The target was the TonB family protein from Sedimenticola selenatireducens.

Target sequence: MRNLYVTQLLKHIEQFKNYPLPARKRNIEGQVKVSFSLSASGILSGLQVTGGHALLNKATQRALERALPLPPSQVPVEWPIQVSFYLKYSLSM

Starting nanobody, numbered sequentially along the chain: QVQLVESGGGLVQPGRSLRLSCAASGYTISGRYNAWYRQAPGKQRELVASIYINGRTAYADSVKGRFTISRDNGKNTVYLQMNSLKPEDTAVYYCNVGLNDYWGQGTQVTVSS

This is the structural model for those sequences.
């Protein structure tokens, strides 16, 4: 179902996720949708970071910035590839 | 207050060169993603060049080999060197910092005989 490369990208980007302190202090939780088109040369276009609280959307955008450049695909991919996933912010233990 | 000021645009003949500068104030560009975008009349804004946090660069196919993005952290400035300019490079060029966090007002580049 999900492309192996998109799963790799999600795992890569998730390593850079940080829970913003202002959101933690206010118990703000949720998930943030990330979508973009990715070219063979590694260029992102049409970036959308939406669906969460403003603090979580911003934190997600910063996580993506820290994660660039994205890793190359080790499997054949039809370029450009549409990438979409959610990053979840939860305070549960 | 964050300000990004582009400069270096103008009217030039095809085949000539321009160097765009994006000077940042109230903000430090080191440790951030930087990019140049352009928008021609009647077209959508397109990414032209990126320089990543780690210093690697990427270019749109239409400008690869002709344009070079660079930055000088000591001057808090991002550059776009544009060589072998073509009429299709005519656009307003915008500086971007931090994956759409901050934008300049744009500088016009016109390439015409």
């Amino acid at each position: 179902m999900r492309n192996l490369y998109v799963t790799q990208l999600l795992k890569h980007i998730e390593q850079f996720k940080n829970y913003p302190l202002p959101a933690r202090k206010r118990n703000i939780e949720g998930q943030v949708k990330v979508s973009f088109s990715l070219s063979a040369s590694g260029i992102l276009s049409g970036l959308q970071v939406t669906g969460g609280h403003a603090l979580l959307n911003k934190a997600t955008q910063r996580a993506l910035e820290r994660a660039l450049p994205l890793p190359p695909s080790q499997v054949p991919v039809e370029w450009p590839i549409q990438v979409s996933f959610y990053l979840k912010y939860s305070l549960s233990m | 207050q964050v300000q990004l000021v582009e400069s270096g645009g103008g009217l030039v003949q095809p085949g000539r060169s321009l160097r765009l500068s994006c000077a940042a104030s109230g903000y430090t560009i080191s440790g951030r993603y930087n990019a140049w975008y352009r928008q021609a009349p009647g077209k959508q804004r397109e990414l032209v060049a990126s320089i990543y946090i780690n210093g690697r660069t990427a270019y749109a196919d239409s400008v690869k080999g002709r344009f070079t993005i660079s930055r000088d952290n000591g001057k808090n400035t991002v550059y776009l060197q544009m060589n072998s300019l073509k009429p299709e490079d005519t656009a307003v060029y915008y500086c971007n910092v931090g994956l759409n966090d901050y934008w300049g007002q744009g500088t016009q580049v016109t390439v015409s005989s």

Every structure and binding outcome described here came from computational prediction, and none was measured.

## Mutant 1: G98->K

The predicted binding call for G98->K was a loss. In the starting design, G98 in the binder's CDR3 made a backbone hydrogen bond to Q61, on a helix of the target. With lysine there, the binder could not be placed reliably. Glycine allows close approaches and unusual backbone angles, so a long side chain may have disturbed the loop. We kept the starting design.

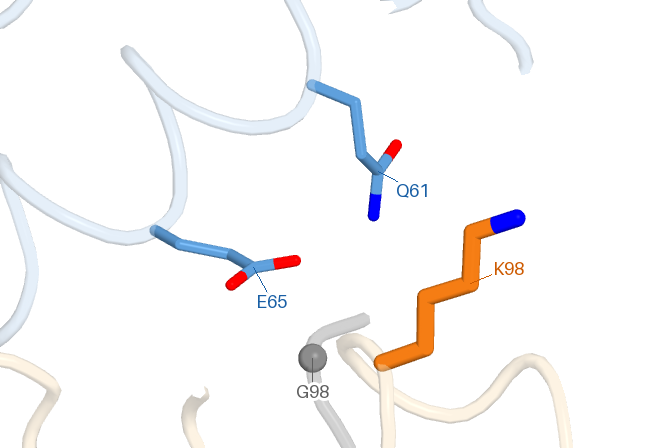
G98->K is shown near target Q61 and E65, with the old side chain gray, the new one orange and target residues blue. Throughout, dashed lines are the polar contacts of just the one model drawn; a bond that most other predictions lack is treated as absent in the text.

## Mutant 2: Y33->F, I53->R, R56->D

After Y33->F, I53->R and R56->D, the predicted affinity was lower. In CDR1, F33 preserved the tyrosine's backbone hydrogen bond to target E65 and its packing against E65 and L68. In CDR2, I53 had rested on target E65 and R66, whereas R53 hydrogen-bonded to the R66 backbone. Position 56, also in CDR2, only grazed target P69 before and after.

The binder also lost R32's packing on E65 and G98's bond to Q61. The new polar contact may not have repaid these losses, though no single mutation could be blamed.

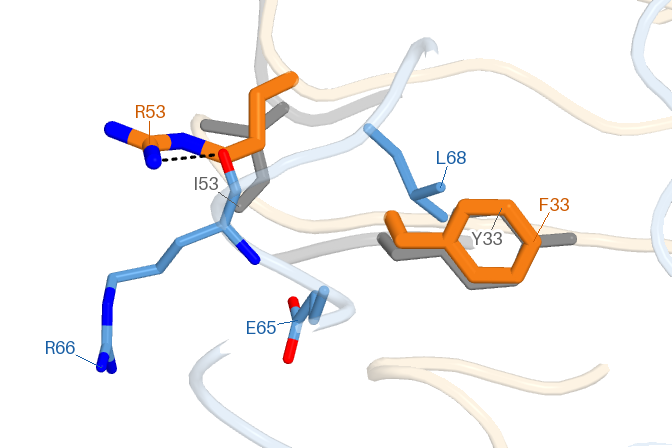
Y33->F and I53->R are shown with target E65, R66 and L68.

## Mutant 3: R32->L

What R32->L did to predicted binding was weaken it greatly. R32, in the binder's CDR1, had lain against target R62 and E65 and formed a salt bridge with E65. With leucine, no reliable binding arrangement emerged. Although arginine put a positive charge close to R62, its pairing with E65 apparently outweighed that repulsion.

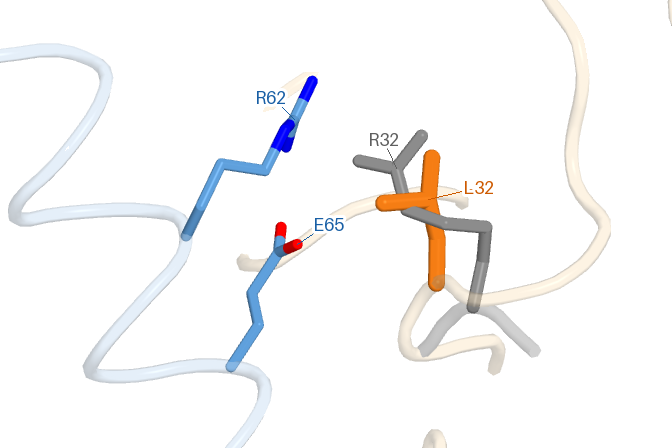
R32->L is shown with target R62 and E65.

## Mutant 4: Y33->I, A58->T, D101->T

Together, Y33->I, A58->T and D101->T left the predicted affinity about where it was. Binder I33 still packed against target E65 and L68, but without the backbone hydrogen bond. In CDR2, A58 had just brushed target I43, and T58 found no lasting contact. In CDR3, T101 kept the hydrogen bond to target Q61 while removing a negative charge near E65. Binder L99 lost its backbone bond to Q61.

Reduced repulsion may have offset the missing bonds. The starting sequence remained the best design so far.

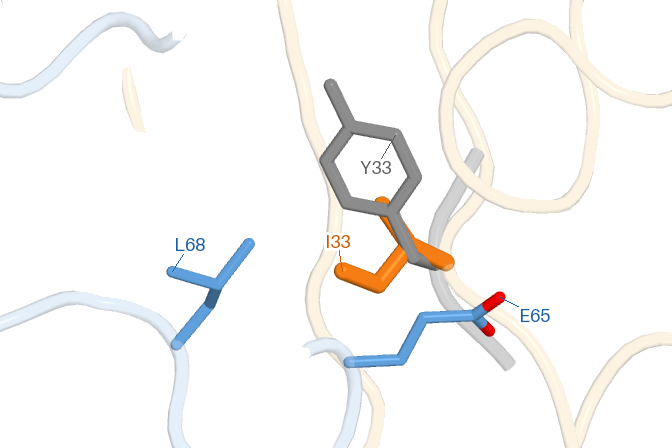
Y33->I is shown with target E65 and L68.

## Mutant 5: R32->F, Y33->E, L99->Q

In silico, R32->F, Y33->E and L99->Q lowered affinity sharply. L99, in the binder's CDR3, had nestled against target Q61, L64, E65 and L68, and glutamine made that nonpolar side chain polar. F32 could not form the salt bridge, and E33 put an acid where tyrosine had touched the acidic E65. Any of these could explain why the mutant had no dependable placement.

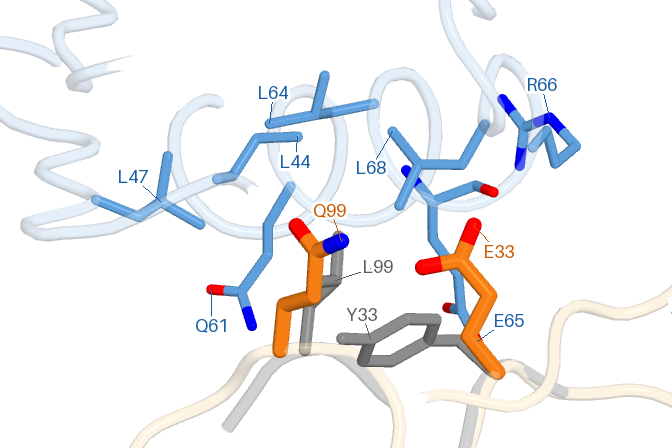
L99->Q and Y33->E are shown with the mutant laid onto the earlier design's pose, near target residues including L64, E65 and L68.

## Mutant 6: R32->W

Introduced into this binder, R32->W was a predicted setback. Tryptophan still lay against target R62, and binder G31 gained a backbone hydrogen bond to that residue. However, the packing and salt bridge with E65 disappeared. An aromatic ring can suit an arginine neighbor, but here it seemed a poor exchange for the charge pair.

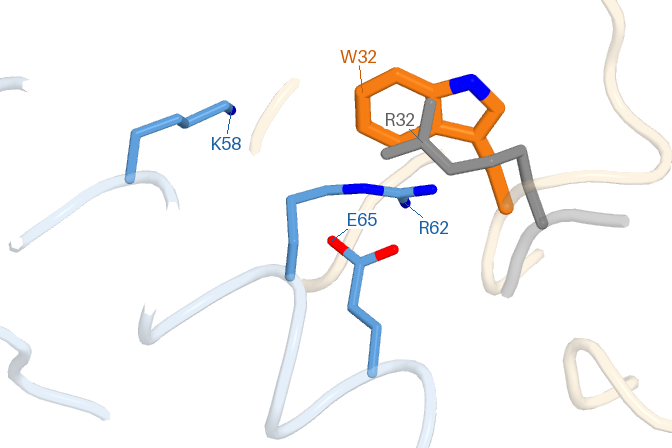
R32->W is shown with target K58, R62 and E65.

## Mutant 7: R32->D, R56->D, L99->R

The computed call for R32->D, R56->D and L99->R was a large loss, and the binder's position became uncertain. D32 reversed the charge that had paired with target E65, while R99 brought a charge to the site beside target L64 and L68. These seemed likelier causes than D56, since R56 had hardly reached the target, but the mutations were not separated.

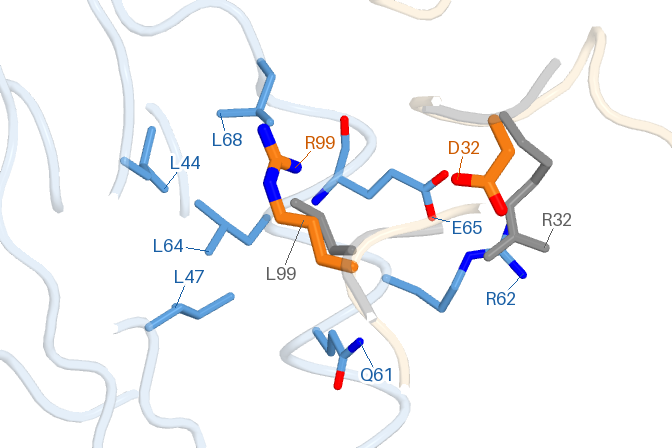
L99->R and R32->D are shown with the mutant laid onto the earlier design's pose, near target residues including R62, L64, E65 and L68.

## Mutant 8: Y52->M, L99->I, D101->Y

With Y52->M, L99->I and D101->Y, the modelled affinity fell. In CDR2, M52 covered target L68 and P69 as the tyrosine had. Binder I99 kept L64, E65 and L68 and reached the target's L44 and L47, but gave up its packing and backbone bond with Q61. Y101 merely skimmed Q61, where aspartate had made a hydrogen bond, and binder Y33 lost its backbone bond to E65.

Extra hydrophobic contact apparently did not make up for the lost hydrogen bonds.

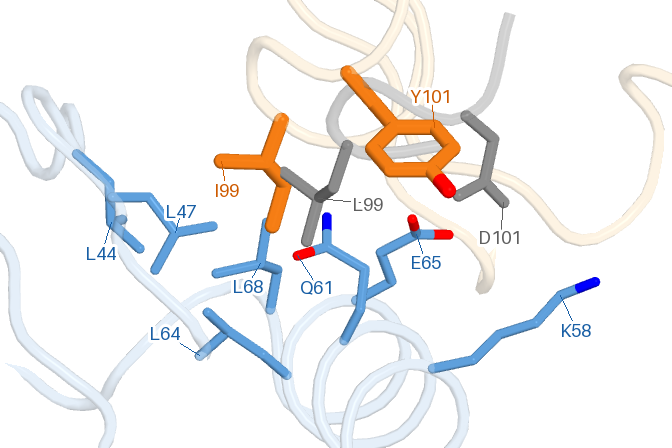
L99->I and D101->Y are shown with target residues including L44, L47, Q61, L64, E65 and L68.

## Mutant 9: R32->L, R56->W, N100->Y

The predicted effect of R32->L, R56->W and N100->Y was to weaken binding. Binder R56 and, in CDR3, N100 had been at the fringes of target P69 and Q61, respectively. Large aromatics at those positions did not restore a credible complex. Leucine again removed the salt bridge to target E65, a plausible cause given its behavior alone.

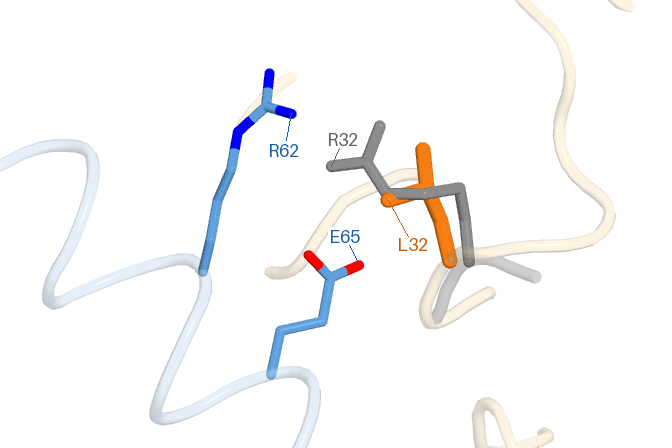
R32->L is shown beside target R62 and E65.

## Mutant 10: Y33->K, R56->F, A58->Y

As a set, Y33->K, R56->F and A58->Y greatly weakened the predicted affinity. Lysine replaced the binder's ring against target E65 and L68, while aromatics replaced residues that had scarcely met P69 and I43. A lysine near E65 might have looked attractive, but no trustworthy placement resulted, leaving no new contacts to explain the decline.

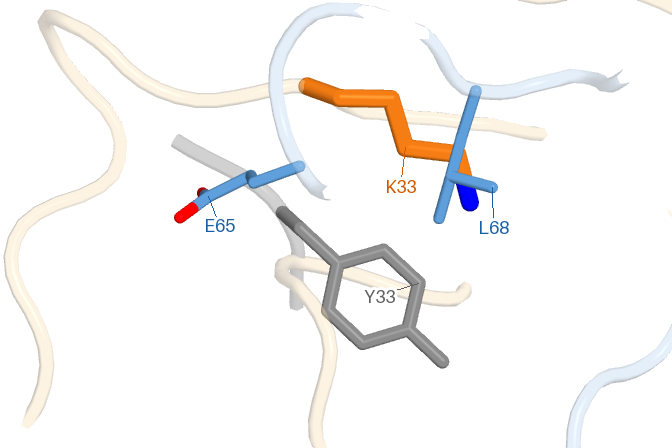
Y33->K is shown with target E65 and L68.

## Mutant 11: A58->L

In silico, A58->L raised affinity. The binder's alanine had only just reached I43, on a strand of the target, whereas leucine packed against it. The longer nonpolar side chain probably filled spare room beside this hydrophobic residue, which framework L47 of the binder also touched. This single mutant became the best design so far.

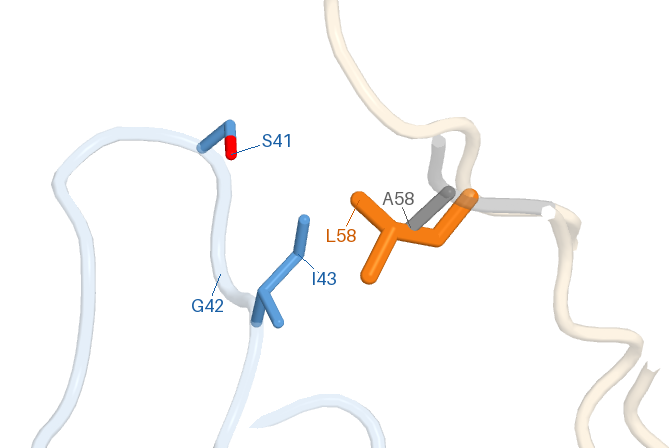
A58->L is shown with target S41, G42 and I43.

## Mutant 12: R32->Y

Introduced into the L58 design, R32->Y was a setback for predicted binding. Like tryptophan, tyrosine stayed against target R62, and binder G31 gained a backbone hydrogen bond there. Contact with target E65 was again lost, suggesting that the ring replaced only part of what arginine did.

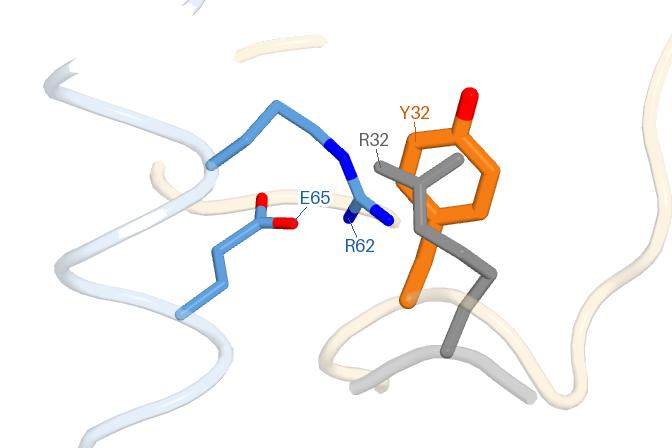
R32->Y is shown with target R62 and E65.

## Mutant 13: R32->Q

The predicted call for R32->Q was a large loss, with no well-defined complex. Glutamine can form hydrogen bonds, but it is shorter than arginine and has no charge to pair with target E65. Polarity alone seemed insufficient at this binder position.

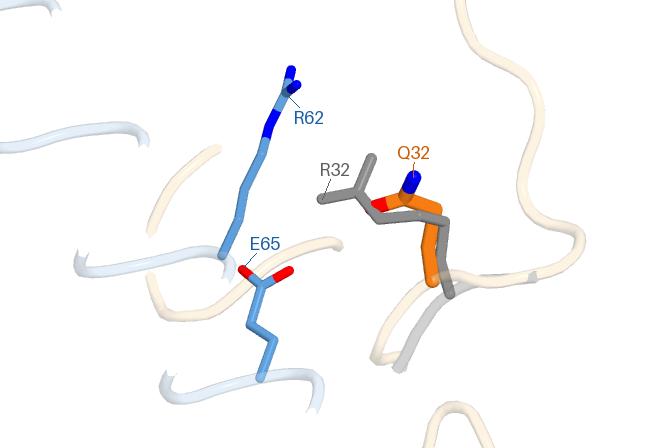
R32->Q is shown with target R62 and E65.

## Mutant 14: R32->D, Y33->R, I53->R

After R32->D, Y33->R and I53->R, the computed affinity was far lower, and the binder had no convincing position. D32 replaced the salt-bridge partner of target E65 with a like charge. R33 replaced the ring against E65 and L68, and R53 put a positive charge where isoleucine had touched target R66. Charge repulsion was plausible, but each mutation's share was unknown.

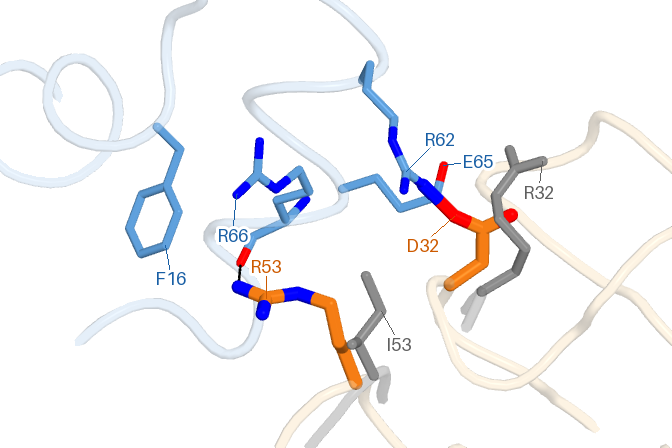
R32->D and I53->R are shown with target F16, R62, E65 and R66.

## Mutant 15: Y33->R, R56->G, L58->F

What Y33->R, R56->G and L58->F did to predicted binding was strengthen it. Binder R33 kept the backbone hydrogen bond and packing with target E65, though it left L68. G56 made no persistent contact, and F58 packed on target I43 as leucine had. Compared with the L58 design, binder L99 gained packing on Q61 and lost it on L68.

A further positive charge near E65, this time with R32 intact, may have helped, as may a broader surface against I43. The contacts did not settle which mattered. All three mutations were carried forward in the best design so far.

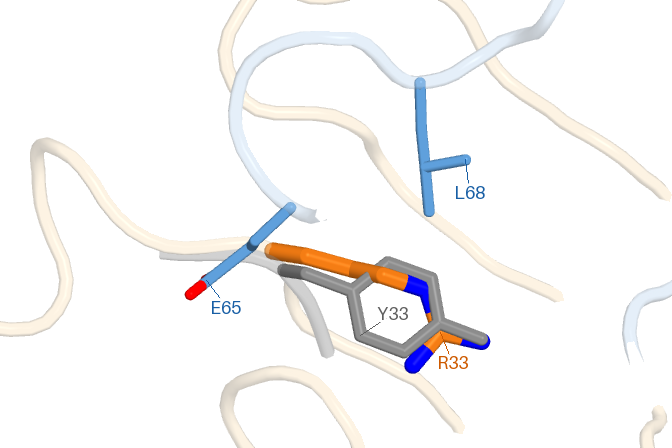
Y33->R is shown with target E65 and L68.

## Mutant 16: R33->N, N54->L, L99->M

In combination, R33->N, N54->L and L99->M cut the predicted affinity severely. The binder adopted a different orientation. Its N33 left target E65 and hydrogen-bonded to the backbone of R66 and L68. In CDR2, N54 had lightly touched target L68 and P69, but L54 packed on Q15 and F16.

Binder M99 had no stable contact, whereas leucine had engaged target L47, Q61, L64 and E65. The new contacts seemed a poor substitute for that hold on the helix.

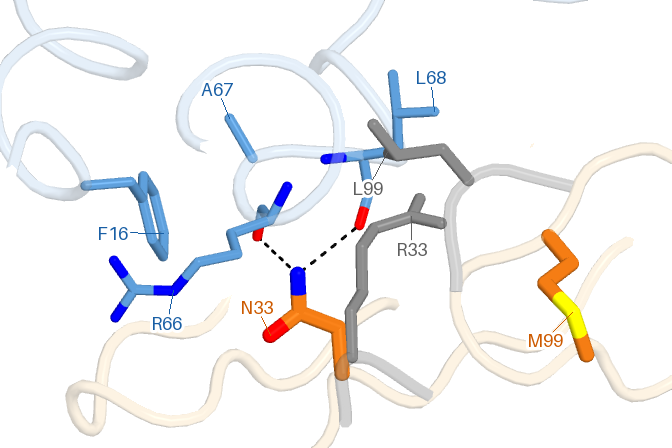
L99->M and R33->N are shown with the old binder laid onto the new pose, near target F16, R66, A67 and L68.

## Mutant 17: Y52->F

In silico, Y52->F lowered affinity by a wide margin. The binder shifted, moving this ring from target L68 and P69 to E65 and R66. Binder I53 lost its packing on E65 and R66, and F58 left I43. New contacts from binder R33 to L68, and from binder L47 and F58 to P69, evidently did not compensate.

Only a hydroxyl had been removed. No hydrogen bond had been seen for it, and methionine had earlier kept the tyrosine's contacts, so the cause of the shift was unclear.

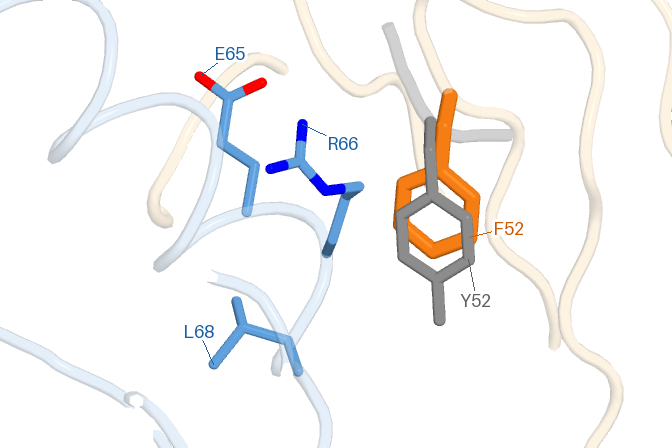
Y52->F is shown with the old binder laid onto the new pose, near target E65, R66 and L68.

## Mutant 18: I53->Y

Introduced alone, I53->Y was a major setback for predicted binding. The binder's isoleucine had packed against target E65 and R66, while tyrosine retained only R66. A compact aliphatic side chain may have fitted their carbon chains better than a ring, although the contact change was small for so large a drop.

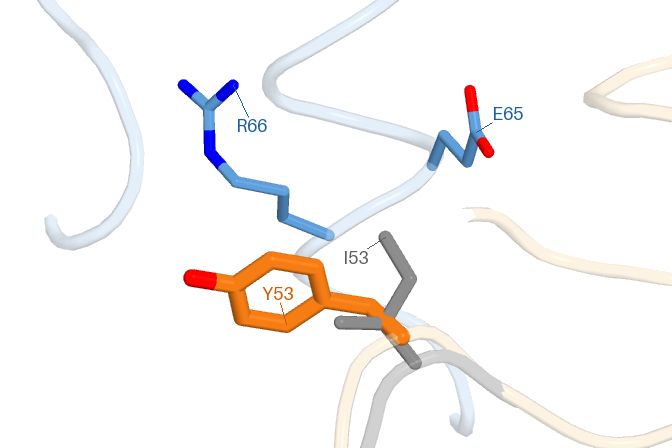
I53->Y is shown with target E65 and R66.

## Mutant 19: R32->Y, I53->L, F58->V

The computed call for R32->Y, I53->L and F58->V was a large loss. Binder Y32 again kept target R62 and lost E65, with G31 adding its backbone bond to R62. L53 still packed on target E65 and R66, and V58 on I43. The missing salt bridge probably contributed, and subtler changes in fit at 53 and 58 may have added to it.

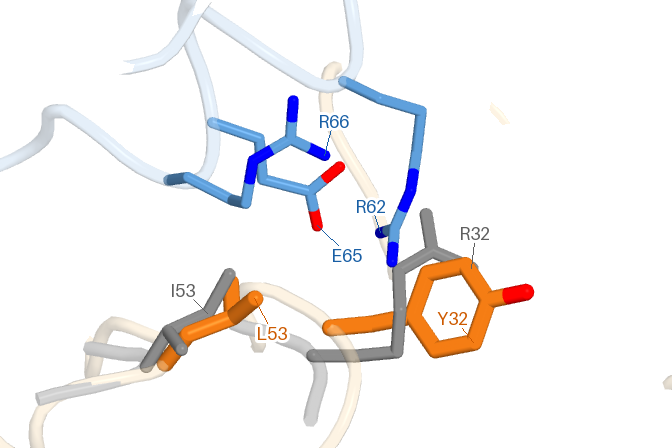
R32->Y and I53->L are shown with target R62, E65 and R66.

## The final design and the target's preferences

The best design overall was mutant 15, which carried Y33->R, R56->G and A58->F relative to the start. It was predicted to bind far better than the starting nanobody, with moderate confidence in the modelled interface.

Final sequence: QVQLVESGGGLVQPGRSLRLSCAASGYTISGRRNAWYRQAPGKQRELVASIYINGGTFYADSVKGRFTISRDNGKNTVYLQMNSLKPEDTAVYYCNVGLNDYWGQGTQVTVSS

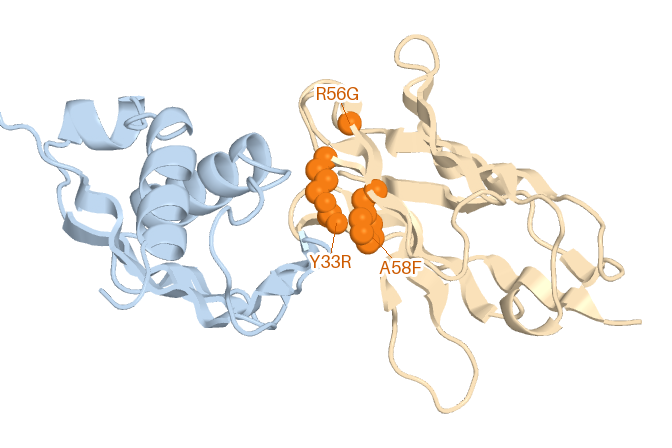
The whole final complex is shown with the target pale blue, the binder pale orange and the side chains that differ from the start as orange spheres.

The predictions favored a binder built around target E65 and its helix. Arginine at binder position 32 supplied the salt bridge, and every mutant that replaced it fared worse. Position 33 was more tolerant, with tyrosine or arginine keeping a backbone bond to E65. In CDR3, the models favored G98, leucine at 99 against target L64 and its neighbors, and a small polar residue at 101 to hydrogen-bond with Q61.

In CDR2, they favored tyrosine at 52 over target L68 and P69, and isoleucine at 53 against E65 and R66. The clearest single gain came from a larger hydrophobic residue at 58, where leucine, and later phenylalanine, joined binder L47 against target I43. Position 56 needed no side chain in the final design.

The changes to avoid, by these predictions, were removing the charge at 32, putting lysine at 98 or a bulky ring at 53, and giving up the hydrogen bonds to Q61 for more packing. Even the seemingly mild Y52->F was strongly disfavored.